# Fitting a minibinder to a bacterial DUF5615 protein

The binder covers a surface of helix, strand and loop on a bacterial DUF5615 domain-containing protein, where hydrophobic side chains lie among arginines. All structures and outcomes here come from computation, not from experiment.

Target sequence: MKALLDMPVSVVLLDVLRTYGYEGVHAYQIGKERAPDRELLEIARREERVIITADLDFPRLLVLSGAEKPGVILFRGGNYSDREMSRLLERVLEEVPPDILECSICVVDRKRIRITRLPVGHKSR

Starting binder, 67 residues: MTREEFRRKLEEALEEAERNGVDHVTVEFSPGVEIKVDARKGSTRIEDVVELHLMFFDILAEEEARQ

Co-folded model of the target and the binder:
């Protein structure tokens, strides 16, 4: 699994990815600290990366477009410290296979992991 | 449709899908716009699926209000 972290998410999560043998990049590392969310989404889609974020804009864009990728891991339910986010991400990576994460919206908070496969919304003919 | 009407329709559809072994259900949000929901029971309880899709409902409702 490969991941793309948006700006509000800490680079410390890259270390979590490494302990599971996964690759990650942070938007800052690729010079995209000011990129709009649609640009990050396209980079993630093209490079086959799962977006790791706390920003509802990424699931929103996927739902409105009916897209089948990229997958998204979304932190919800509070303002988590780096340590707390690391623990939440560890639980997700331990419990959910990477093949599922790559095609799903995965929402994690302190209580549970909730996941659904893409696509979610689309226009009927 | 209201948020509560969507919740009720989705709950009913998911319960029926569980009985009939259907992999997906569809709930119409507005004319020409659907929410497609994975109904496979494996990793997520029906109540958690419903709560997740209420978030998607709110997204669609907010977008419609902007137009």
């Amino acid at each position: 699994m490969k991941a793309l972290l948006d700006m509000p998410v800490s680079v410390v999560l890259l270390d979590v990815l490494r302990t599971y043998g996964y690759e990650g990049v942070h938007a800052y590392q690729i010079g995209k600290e000011r990129a709009p969310d649609r640009e990050l989404l396209e980079i993630a889609r093209r490079e086959e990366r799962v977006i790791i974020t706390a920003d509802l804009d990424f699931p929103r864009l996927l739902v409105l477009s009916g897209a089948e990728k990229p997958g998204v891991i979304l932190f919800r339910g509070g303002n988590y410290s780096d340590r707390e986010m690391s623990r939440l991400l560890e639980r997700v990576l331990e419990e959910v296979p990477p093949d599922i994460l790559e095609c799903s919206i995965c929402v994690v908070d302190r209580k549970r992991i909730r996941i659904t496969r893409l696509p979610v919304g689309h226009k009927s003919r | 449709m209201t948020r509560e009407e969507f919740r009720r329709k989705l709950e009913e559809a998911l319960e029926e899908a569980e009985r009939n072994g259907v992999d997906h259900v569809t709930v119409e949000f507005s004319p020409g716009v659907e929410i497609k929901v994975d109904a496979r029971k494996g990793s997520t309880r029906i109540e958690d699926v419903v709560e997740l899709h209420l978030m998607f409902f709110d997204i669609l409702a907010e977008e419609e209000a902007r137009q």

Each round alters the current lead, the best design so far, and is compared with it. Residues belong to the binder unless marked as the target's.

## The binder's loop and helices

Q: In round 1, should R40K with L60E be avoided?

A: Yes, predicted binding drops sharply. R40 lies against the like-charged target R117, and L60 against target V63. The variant cannot be placed reliably. Putting a charge beside valine may be the trouble, though neither substitution is tested alone.

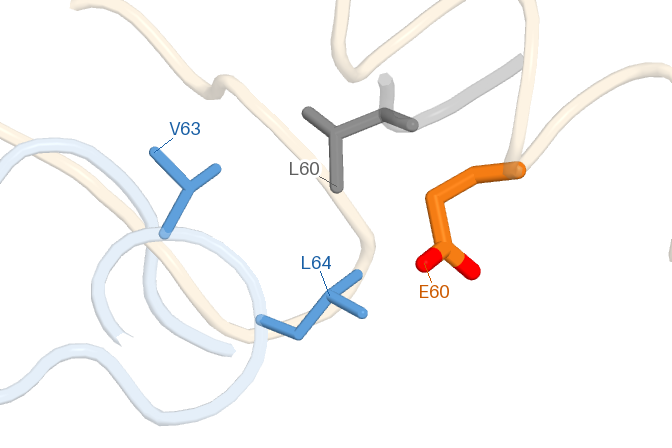
L60E near target V63 and L64, overlaid on the earlier pose, with the old side chain gray, the new one orange and target residues blue. Here and below, any dashes link polar atoms that lie close in one sampled model; the discussion ignores those that don't recur across predictions.

Q: Should round 2's E18L and K41F go into affinity maturation?

A: Yes; they seem to boost predicted binding, and this becomes the current lead. K41 has no steady partner, whereas F41 rests against target I100, I115, T116 and R117. The ring plausibly covers nonpolar surface, but L18 may contribute without touching the target.

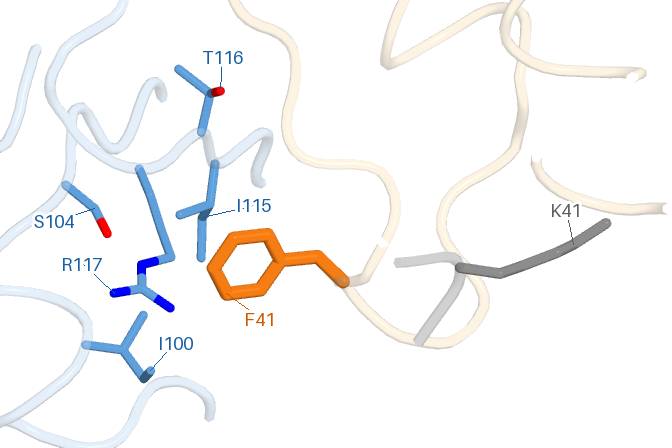
K41F near target I100, I115, T116 and R117, with the old binder overlaid on the new pose.

Q: Suppose round 3 swaps in L14V and H53Y. Would that be an upgrade?

A: No, a predicted downgrade. Y53 keeps histidine's hydrogen bond to target T116 but loses the packing there, and L52 loses target I115. Tyrosine may fit less well, although V14, off the interface, could share the blame.

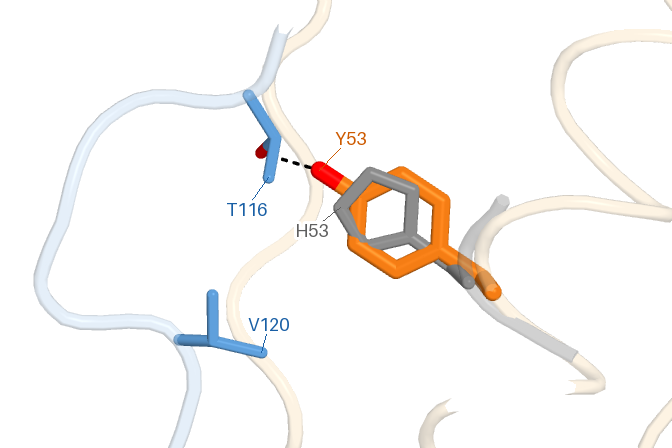
H53Y beside target T116 and V120.

## The binder's strand and neighboring loop

Q: Should I35F with F41D, in round 4, be avoided?

A: Yes, modelled binding drops. Position 35 only grazes the target either way. D41 merely brushes target I115, giving up the ring's broad contact, and K36 loses its backbone hydrogen bond to target V120. Aspartate probably suits this nonpolar patch poorly, but its effect is not isolated.

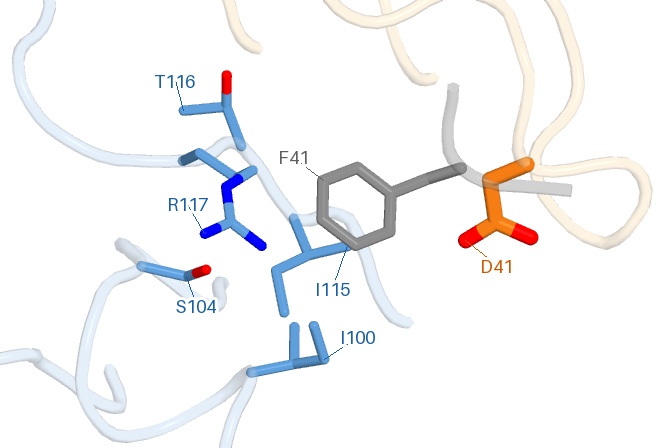
F41D near target I100, I115, T116 and R117.

Q: Does round 5's K36R belong in affinity maturation?

A: Not alone; it severely undermines predicted binding. K36 touches target V120 and pairs with its backbone, while the variant finds no dependable pose. Arginine keeps the charge, and the contacts do not explain the loss.

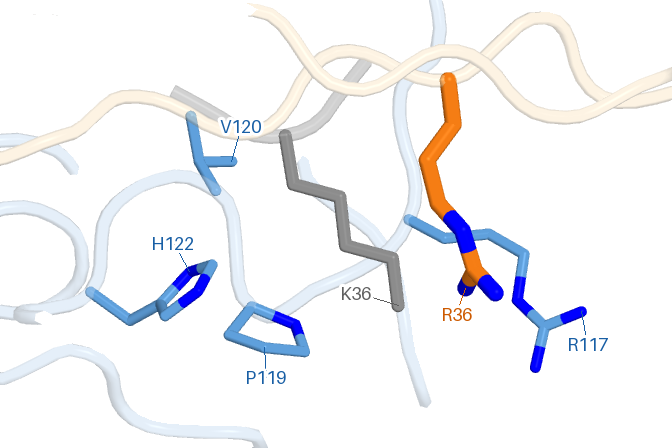
K36R overlaid on the earlier pose, near target P119, V120 and H122.

## The contact helix and its surroundings

Q: Suppose round 6 brings in F56Y and E63G. Is that an upgrade?

A: No, a large computed downgrade, with no trustworthy placement. In the current lead, F56 nestles among target V63, I105, T116 and V120, and E63 touches target L64. A hydroxyl may be costly in that mostly nonpolar pocket, and glycine may loosen the helix.

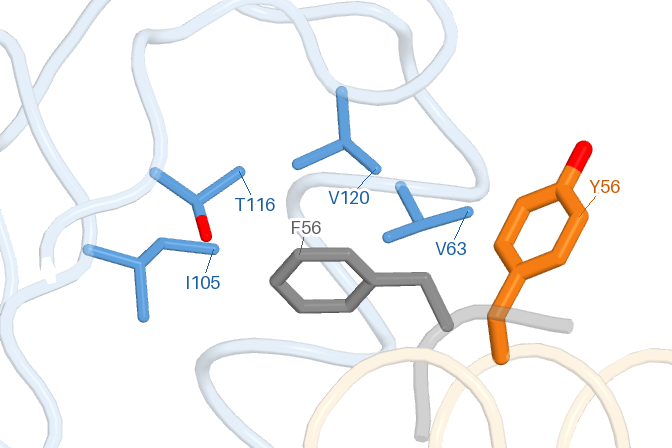
F56Y among target V63, I105, T116 and V120.

Q: Should round 7's D38L and E51D be avoided?

A: Yes, expected binding falls steeply, and the pose becomes uncertain. D38 forms a salt bridge with target R117, as E51 does with target R112 and R114. Leucine has no charge to offer, and the shorter aspartate may not reach.

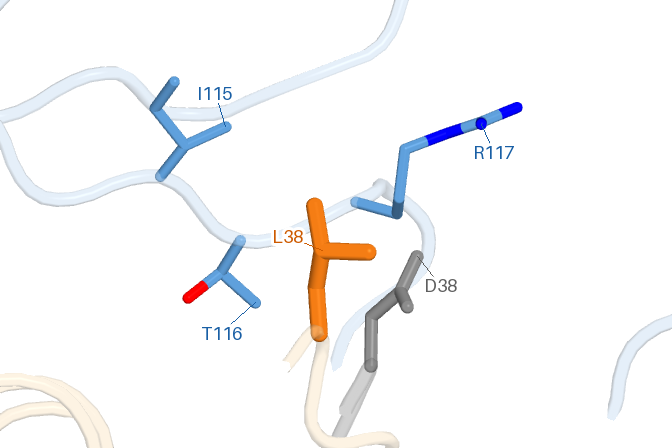
D38L near target I115, T116 and R117.

Q: Should I35V, M55R and E63M, from round 8, go into affinity maturation?

A: No; they seem to badly undermine modelled binding, leaving no reliable pose. Beforehand, I35 grazes target V120, M55 lies against target L56 and R76, and E63 meets target L64. Repulsion between R55 and target R76 is one possible cause.

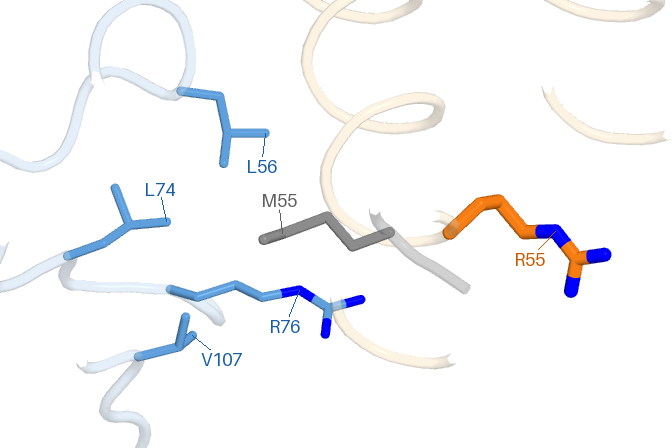
M55R among target L56, L74, R76 and V107.

## The paired backbones and the scaffold behind them

Q: Suppose round 9 combines E34S with K36R. Would that be an upgrade?

A: Yes, a predicted upgrade, and both join the current lead. Backbone hydrogen bonds to target H122 and V120 persist. Position 34 loses contact with target S124, position 36 shifts its packing from target V120 to P119, and F41 loses several partners. Since K36R alone fares poorly, serine may help accommodate arginine, though the contacts do not show how.

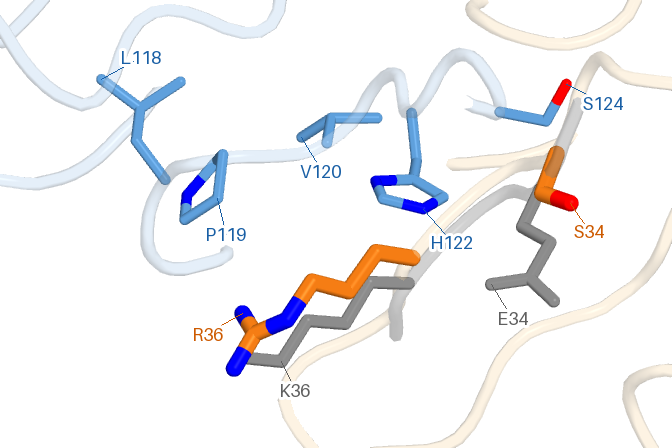
K36R and E34S near target P119, V120, H122 and S124.

Q: In round 10, should K9E, H24Y and D38N be avoided?

A: As a set, yes; computed binding drops. Positions 9 and 24 have no steady target contact before or after. N38 only brushes target R117, where D38 makes a salt bridge, so the lost charge is a suspect.

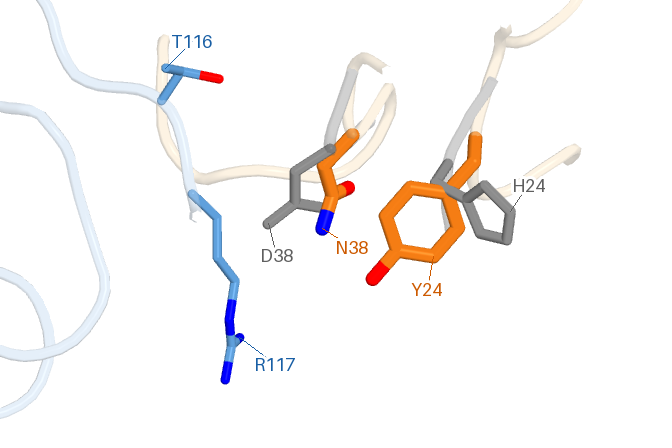
D38N and H24Y, shown with target T116 and R117.

Q: Do round 11's L14V, H24Y and A61E belong in affinity maturation?

A: Yes; predicted binding improves, and all are carried forward. None of these positions steadily contacts the target, yet R36 gains a hydrogen bond to the backbone of target P119 and packing against target V120. The effect is presumably indirect, and no single substitution can take credit.

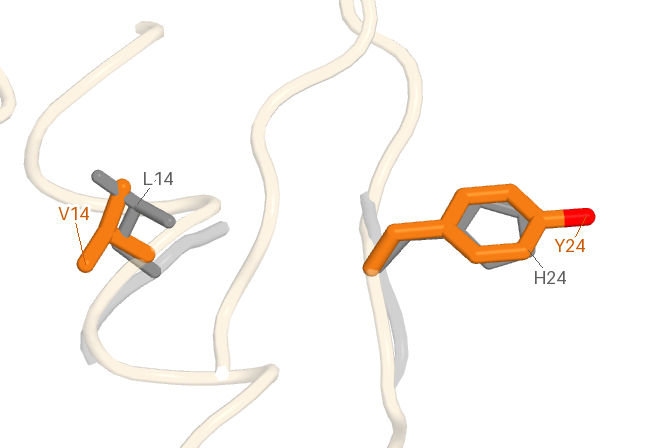
H24Y and L14V, with no target residue close enough to draw.

## Around target T116 and R117

Q: Suppose round 12 introduces K9E and D38N. Is that an upgrade?

A: No, a large modelled downgrade. Position 9 stays off the interface. N38 still lies against target R117 but cannot form aspartate's salt bridge, suggesting that proximity is not enough.

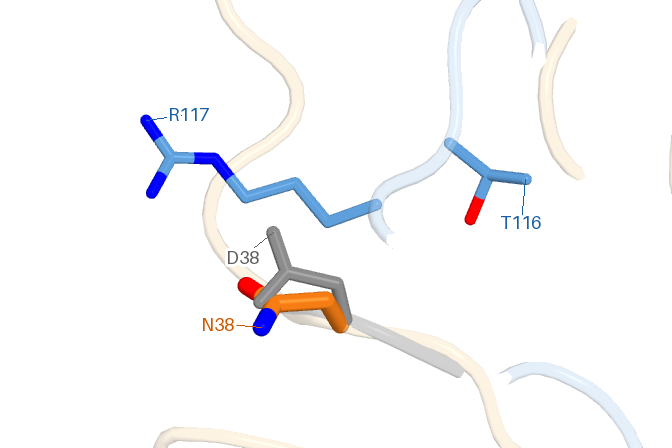
D38N beside target T116 and R117.

Q: Should round 13's pairing of D38N and H53Y be avoided?

A: Yes, predicted binding drops sharply. Y53 retains histidine's contacts with target T116 and adds target V120, while N38 loses the salt bridge to target R117. Any benefit from the extra packing is apparently outweighed.

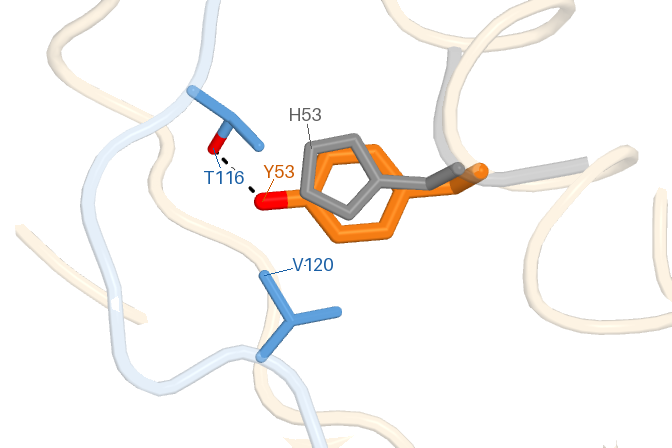
H53Y near target T116 and V120.

Q: Should D38N alone, in round 14, go into affinity maturation?

A: No; it greatly weakens computed binding. N38 only skims target T116 and R117, and renewed packing by F41 does not compensate. Asparagine is about the size of aspartate, so the negative charge probably matters.

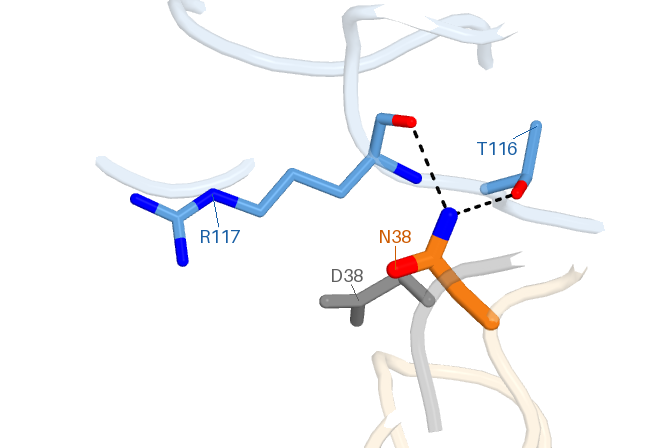
D38N with target T116 and R117.

Q: Suppose round 15 swaps in H53E. Would that be an upgrade?

A: No, a severe predicted downgrade. H53 leans on target T116 and hydrogen-bonds to it, whereas the variant cannot be placed with confidence. Glutamate may mimic the compact ring poorly and brings charge near nonpolar surface.

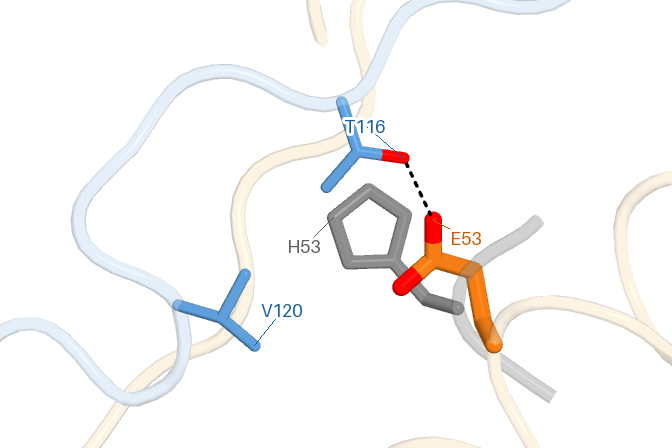
H53E beside target T116 and V120.

Q: Should A17Y, in round 16, be avoided?

A: No, it boosts predicted binding and enters the current lead. Neither residue at this first-helix position steadily touches the target. Elsewhere, R36 moves a hydrogen bond from the backbone of target P119 to that of target L118. D38 loses its salt bridge but gains backbone hydrogen bonds with target T116 and R117. A subtle repositioning may be responsible, and the bridge itself appears dispensable here.

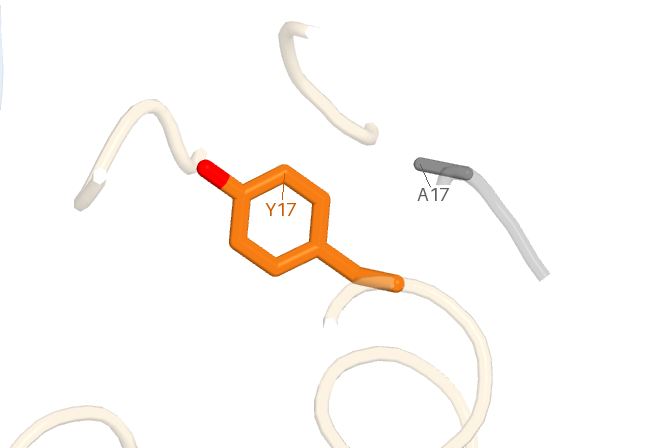
A17Y, with no target residue close enough to draw.

## The whole interface

The best design comes from round 16 and is predicted to bind far better than the start, in a confidently modelled complex. It carries L14V, A17Y, E18L, H24Y, E34S, K36R, K41F and A61E.

Final sequence: MTREEFRRKLEEAVEEYLRNGVDYVTVEFSPGVSIRVDARFGSTRIEDVVELHLMFFDILEEEEARQ

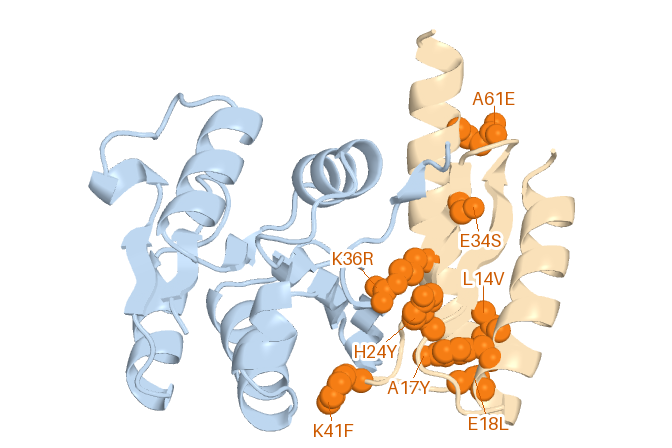
The final complex, with the target pale blue, the binder pale orange and side chains that differ from the start as orange spheres.

The predictions favor a helix whose hydrophobic L52, M55, F56, I59 and L60 cover the surface around target L56, V63, I105 and V107. Acids flank them, with D48 meeting target R112, and E62 and E63 meeting target R60. Alongside, positions 32, 34 and 36 pair backbones with target S124, H122 and V120.

They also favor aspartate at 38, histidine at 53 and probably a hydrophobic ring at 41. Arginine at 36 is favored only with serine at 34, and scaffold substitutions such as A17Y can help without direct contact. They argue most clearly against asparagine at 38 and glutamate at 53. Less certainly, because other substitutions come along, they disfavor charges at 41, 55 and 60, tyrosine at 53 or 56, and glycine at 63.